A minibinder for a Nocardioides flavodoxin domain

The surface covered by the binder was a patch of loops and neighbouring helices on a flavodoxin domain-containing protein from Nocardioides sp. YR527. It combined hydrophobic side chains with arginines and histidines, and a 72-residue minibinder met it through its second and third helices and the loop between them.

Target sequence: MRAAVVYESMFGNTATIATSVANGLRSAGVHVRVIPVTAAGDDVLRTHDLVVIGAPTHALGLSRPSTRADAVLRGAPAEVEARGVREWLEDLQDAHSVRIAVFDTRARAMRHLPGSAARHVAHLLRRRGYDVAPSTSFYVGGTEGPLGRHEEARAGDWATDLGHQMMRQVVV

Starting binder: DGSGFLTPDEAIEILQELVEKYKGNPRRKEVAELILKGFQLYKNDEDFDPDLFKNKDEFIRIFEDIVEEAKQ

Every structure, and every gain, loss or tie described here, was estimated by computation rather than measured. Each round altered the best design so far, called the reference, and was compared with it.

Round 1. F53I and A70L were made together. Binder F53, in the loop, had rested on target L113 and P114, while A70, in helix 3, had grazed target A109. The pair brought a predicted gain and was carried forward. I53 only brushed P114, but L70 packed against target A109 and G142, and binder I62 and I66 picked up target L113 and M110, respectively. Better hydrophobic packing along helix 3 may explain this, though neither change was tested alone.

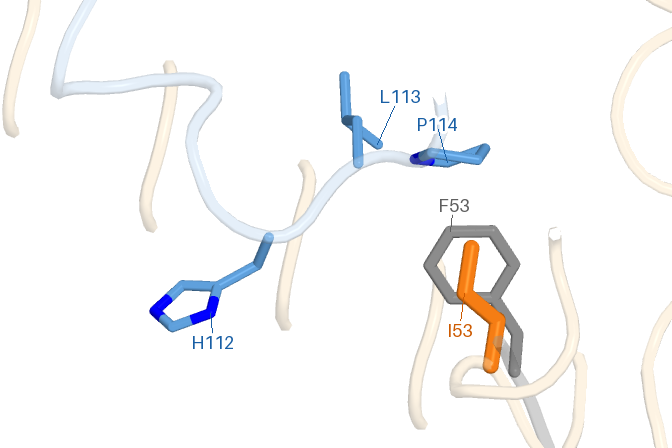
F53I beside target H112, L113 and P114, with the old side chain gray, the new one orange and target residues blue. In every panel, a dashed line is a polar contact in that particular model; some don't hold up in repeat predictions, and the text doesn't count them.

Round 2. Y42N replaced a helix 2 tyrosine that had lain against target L60, G61, L62 and R64, hydrogen bonding to the L62 backbone. This was predicted to improve binding and joined the reference. N42 hydrogen bonded to the backbone of target A59 and L60, and binder F59 reached target L113. A small amide probably suited this stretch of backbone better than a bulky ring.

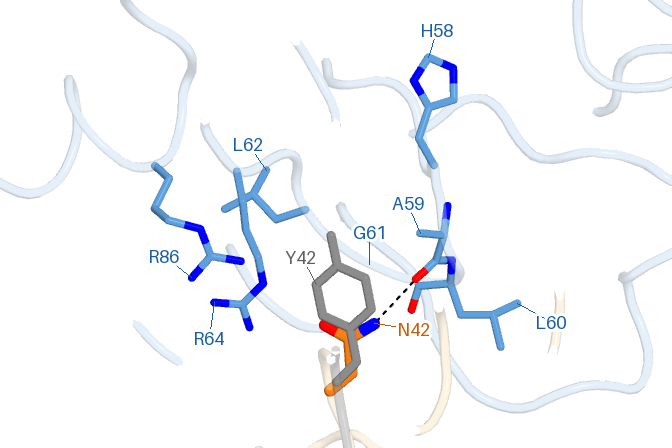
Y42N with target A59, L60, G61, L62 and R64.

Round 3. D45E lengthened a loop aspartate that had formed a salt bridge with target R64 and leaned on H120. The design scored level with the reference and was set aside. Glutamate kept both contacts, suggesting that either acid could serve, although binder N42 lost its bond to target L60.

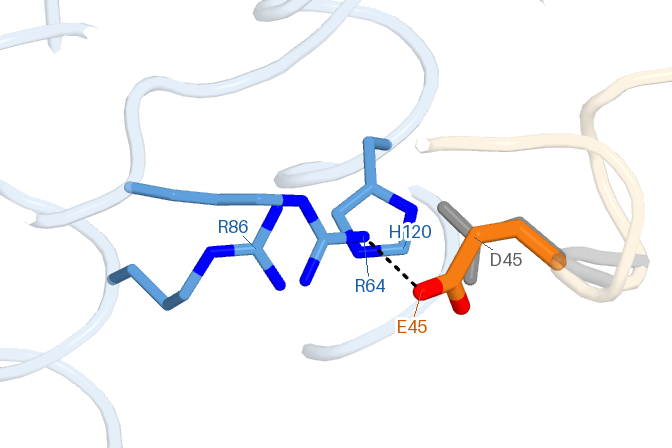
D45E with target R64, R86 and H120.

Round 4. I66V trimmed a helix 3 residue in contact with target A109, M110 and L113. Predicted binding held steady, and the reference stood. Valine lost L113 but kept the others, apparently enough for this hydrophobic spot.

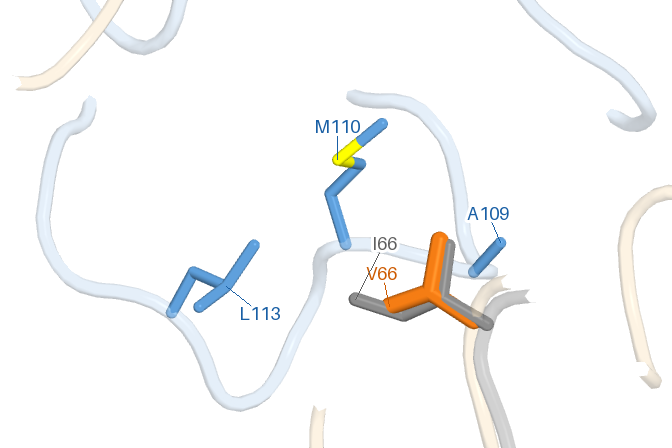
I66V with target A109, M110 and L113.

Round 5. L41M, E46M and D49I came together. Binder L41, in helix 2, had packed on target R64 and made a backbone hydrogen bond with it. In the loop, E46 had bonded to target H123 and paired with R127, while D49 had skimmed P114. The result was a predicted loss, and the set was dropped. M41 kept the backbone bond and met target T67, I49 made only glancing contacts, and M46 had no lasting partner. Removing acids beside a basic surface may have hurt, but no change was isolated.

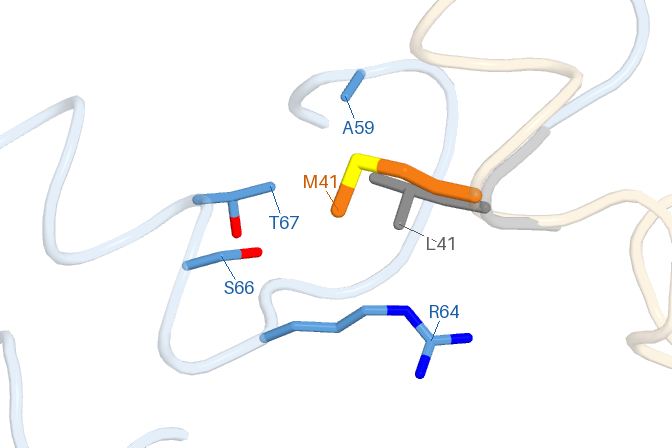
L41M with target A59, R64, S66 and T67.

Round 6. L34Q put an amide where a helix 2 leucine had rested on target M110. The prediction was essentially unchanged, so leucine stayed. Glutamine scarcely reached M110, implying that this contact contributed little.

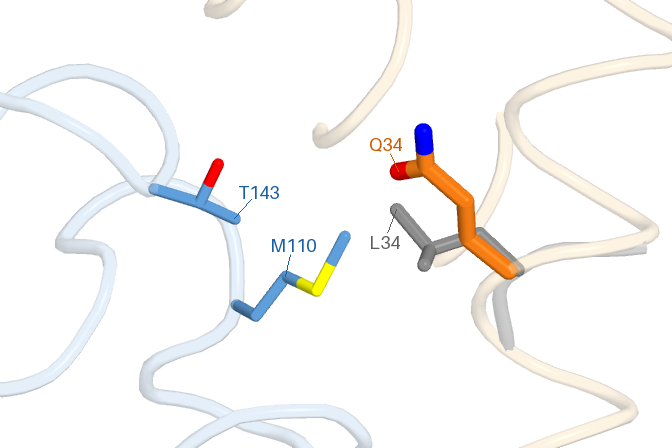
L34Q with target M110 and T143.

Round 7. G2K and L52I, at loop positions with no stable target contact, accompanied I66V, whose isoleucine had touched target A109, M110 and L113. The combination tied with the reference and was not kept. K2 found no partner, I52 brushed target H112, and V66 again gave up L113, with no evident net cost.

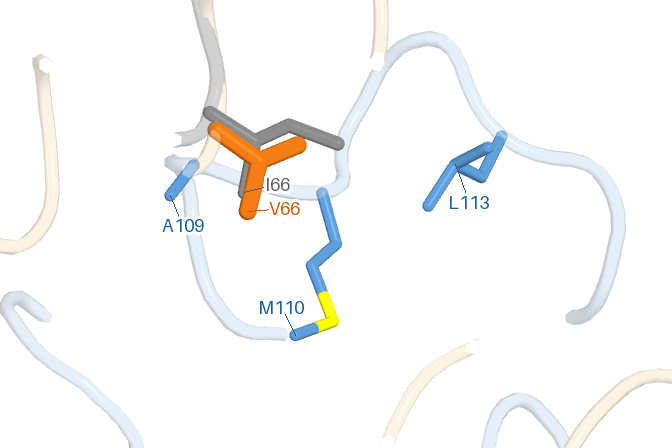
I66V with target A109, M110 and L113.

Round 8. L52I was next tried alone, replacing the leucine that had lacked a regular partner. It too scored level and was left behind. I52 settled against target H112, and binder D47 gained a backbone hydrogen bond with target R119, so extra contacts did not necessarily bring a predicted gain.

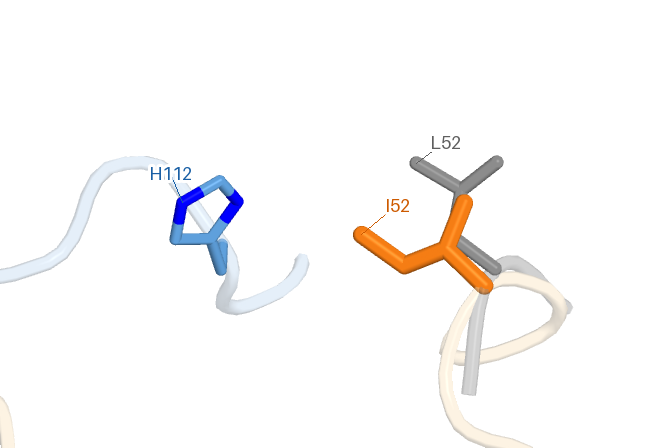
L52I with target H112.

Round 9. T7N altered a loop residue near the binder's N-terminus that had been clear of the target. Predicted binding was much the same, and threonine remained. N7 was equally uninvolved. The salt bridge from binder K37 to target D70 disappeared, suggesting it was dispensable.

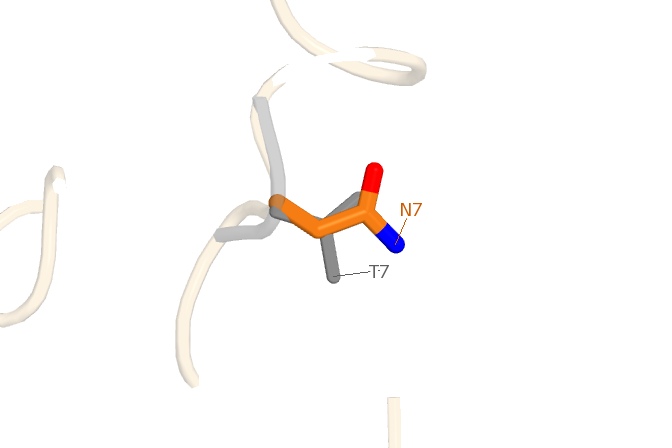
T7N, with no target residue close enough to be drawn.

Round 10. I53Q revisited the loop isoleucine, which had only grazed target H112 and P114. The design scored alongside the reference, which was retained. Q53 made no lasting contact. That hinted, without proving it, that L70 had mattered more in round 1.

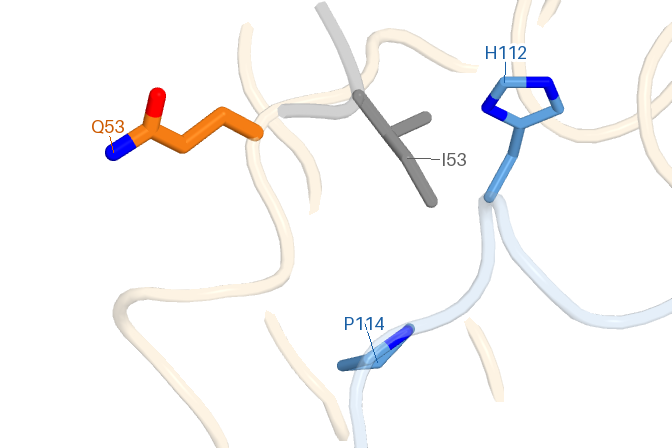
I53Q with target H112 and P114.

Round 11. L34M, L41W and D47N were combined. Binder L34 had touched target M110, L41 had held R64, and D47, in the loop, had hydrogen bonded to H120 while resting on it and H123. The set was predicted to impair binding and was discarded. M34 added target T143, and W41 spread over A59, S66 and T67. N47 packed on H120, H123 and L124 without the hydrogen bond, and binder E46 lost its bond to target H123. Broader packing perhaps failed to repay the lost polar contacts.

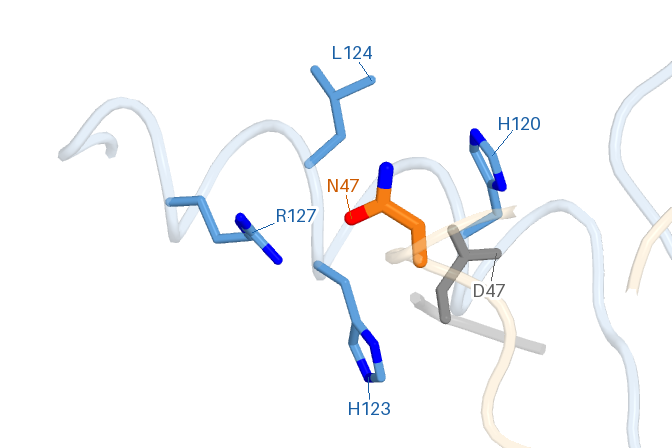
D47N with target H120, H123, L124 and R127, the old binder laid onto the new pose.

Round 12. G38Y, E46D and I62V were made at once. Binder G38, in helix 2, had barely met target A59 and L60; E46 had engaged H123 and R127; and I62, in helix 3, had packed on H112 and L113. The design scored below the reference and went no further. D46 and V62 kept those partners, while Y38 pressed on A59 and L60. Binder L34, K37 and L41 all lost contacts, as though the ring had shifted helix 2.

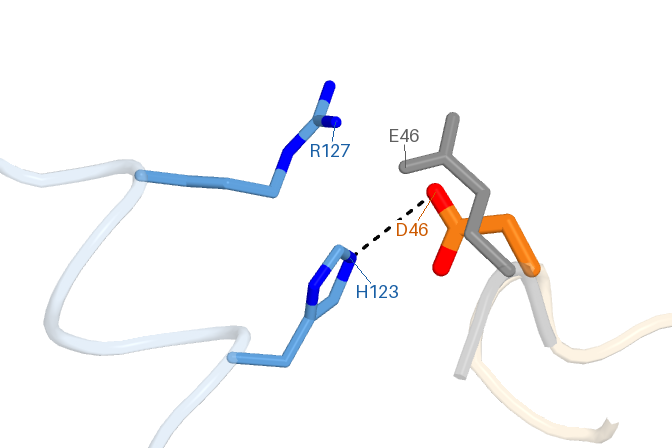
E46D with target H123 and R127.

Round 13. P50A replaced a loop proline that had lain on target P114. There was no appreciable predicted effect, and proline stayed. Alanine only skimmed P114, so neither that packing nor the ring's rigidity seemed essential.

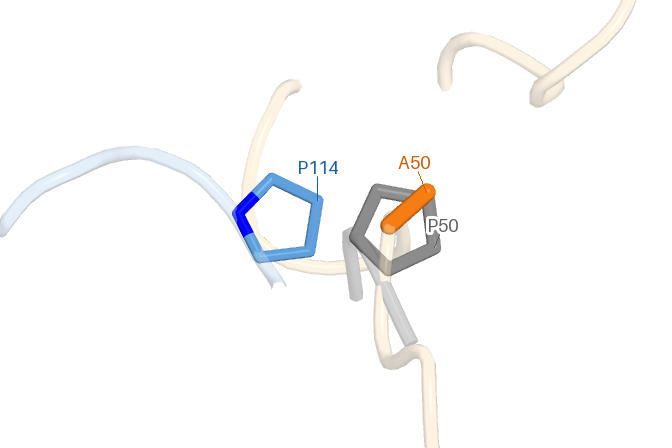
P50A with target P114.

Round 14. E46H exchanged the glutamate that had hydrogen bonded to target H123 and formed a salt bridge with R127. The variant tied with the reference and was not adopted. H46 merely brushed H123. These contacts were evidently expendable, which cautioned against blaming round 5 on their loss alone.

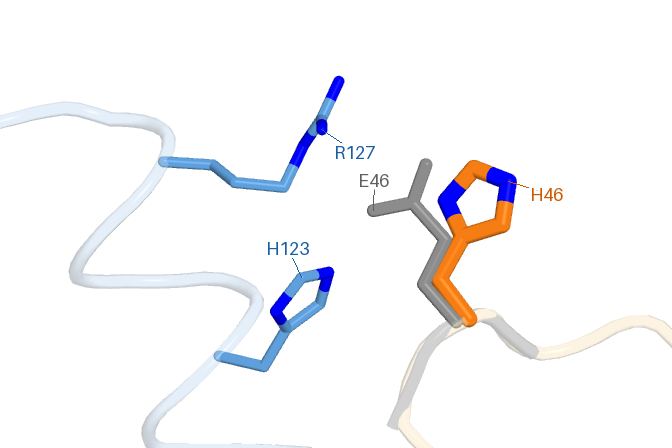
E46H with target H123 and R127.

Round 15. F48L, F59V and E69Q arrived together. Binder F48, in the loop, had covered target L60, P114 and G115. In helix 3, F59 had touched target L113, and E69 had formed salt bridges with R108 and R111 while resting on A109. A large predicted loss followed, and the reference stood. L48 only grazed L60 and G115, V59 lost contact, and Q69 traded the salt bridges for a hydrogen bond to R111. Lost aromatic packing, lost charge or both could have been responsible.

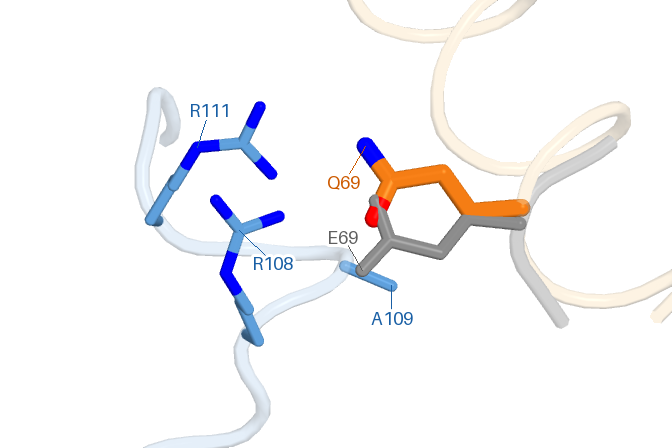
E69Q with target R108, A109 and R111.

Round 16. G38Y was tested by itself, at the glycine that had lightly touched target A59 and L60. It was predicted to impair binding, so glycine remained. Y38 packed on both, but binder L34 left target M110, and binder L41 and N42 lost hydrogen bonds with target R64 and L60. The ring probably crowded a close approach, which could also account for round 12.

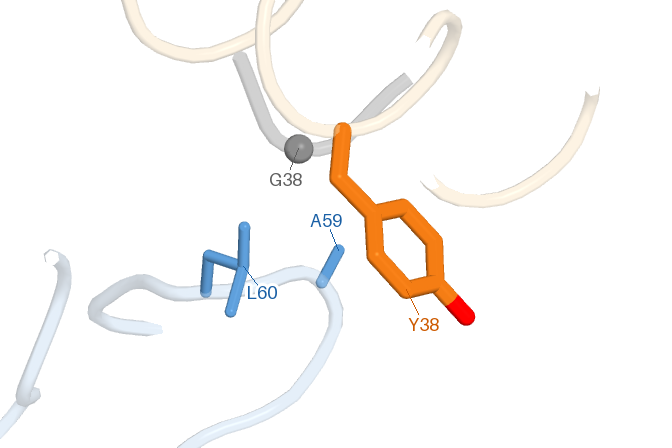
G38Y with target A59 and L60.

Round 17. N42M, D47Q and F59W were combined. Binder N42 had bonded to the backbone of target A59 and L60, D47 had engaged H120 and H123, and F59 had rested on L113. The design scored far below the reference and was dropped. M42 packed on L60 and P114 without those bonds, Q47 held only H120, and W59 stayed on L113. Binder L41 lost its bond to target R64, and E46 left H123. A weakened polar network was a plausible cause, though no single change could be blamed.

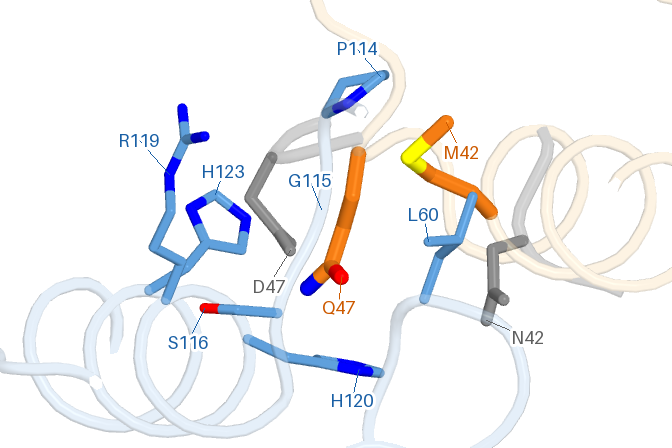
D47Q and N42M with target L60, P114, H120 and H123.

Round 18. D1S, Q16E and F39Y were made together. Binder D1, at the N-terminus, and Q16, in helix 1, had lacked stable target contacts; F39, in helix 2, had packed on target L60 and P114. The trio gave a predicted gain and became the reference. S1 and E16 stayed unengaged, and Y39 kept the same partners. Binder D45 gained a salt bridge with target R86, and D47 a hydrogen bond to H123, while E46 lost its own bond to H123 and N42 its bond to L60. These trades did not clearly explain the gain.

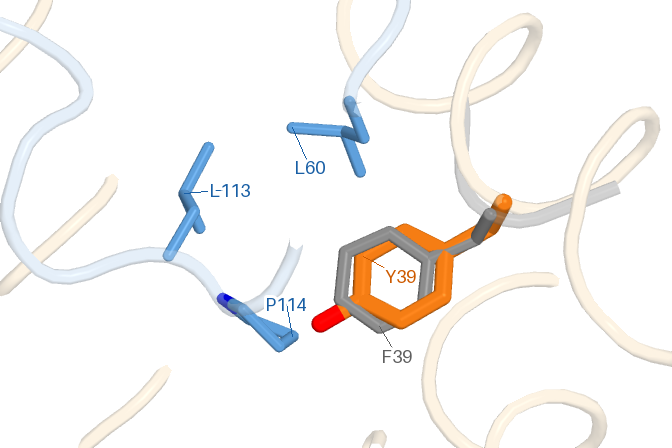
F39Y with target L60, L113 and P114.

This design was the best overall, carrying D1S, Q16E, F39Y, Y42N, F53I and A70L. It scored far above the start, with a confidently predicted interface.

Final binder: SGSGFLTPDEAIEILEELVEKYKGNPRRKEVAELILKGYQLNKNDEDFDPDLIKNKDEFIRIFEDIVEELKQ

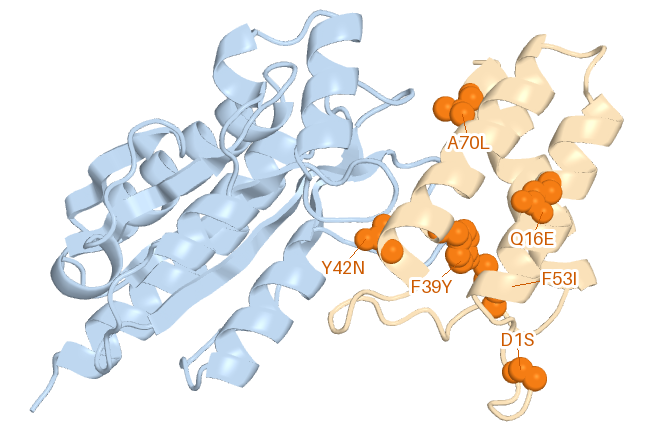
The final complex, with the target pale blue, the binder pale orange and side chains that differ from the start as orange spheres.

The predictions favored a hydrophobic centre with acidic edges. Aromatic binder residues 39 and 48 covered the target around L60, P114 and G115, while binder I35, F59, I62, I66 and L70 lined the stretch from target A109 to L113. At the edges, binder D45 paired with target R64 and R86, D47 with H123 and R127, and E69 with R108 and R111. Along the target backbone near A59, the preference was for glycine at binder position 38 and a small polar asparagine at 42.

Binder positions 34, 46, 50, 52 and 53 tolerated the single changes tried, as did 45 with another acid and 66 with valine. The clearest thing to avoid was a bulky ring at 38. The predictions also argued for keeping N42, D47, F48, F59 and E69, although their losses were seen only in combinations.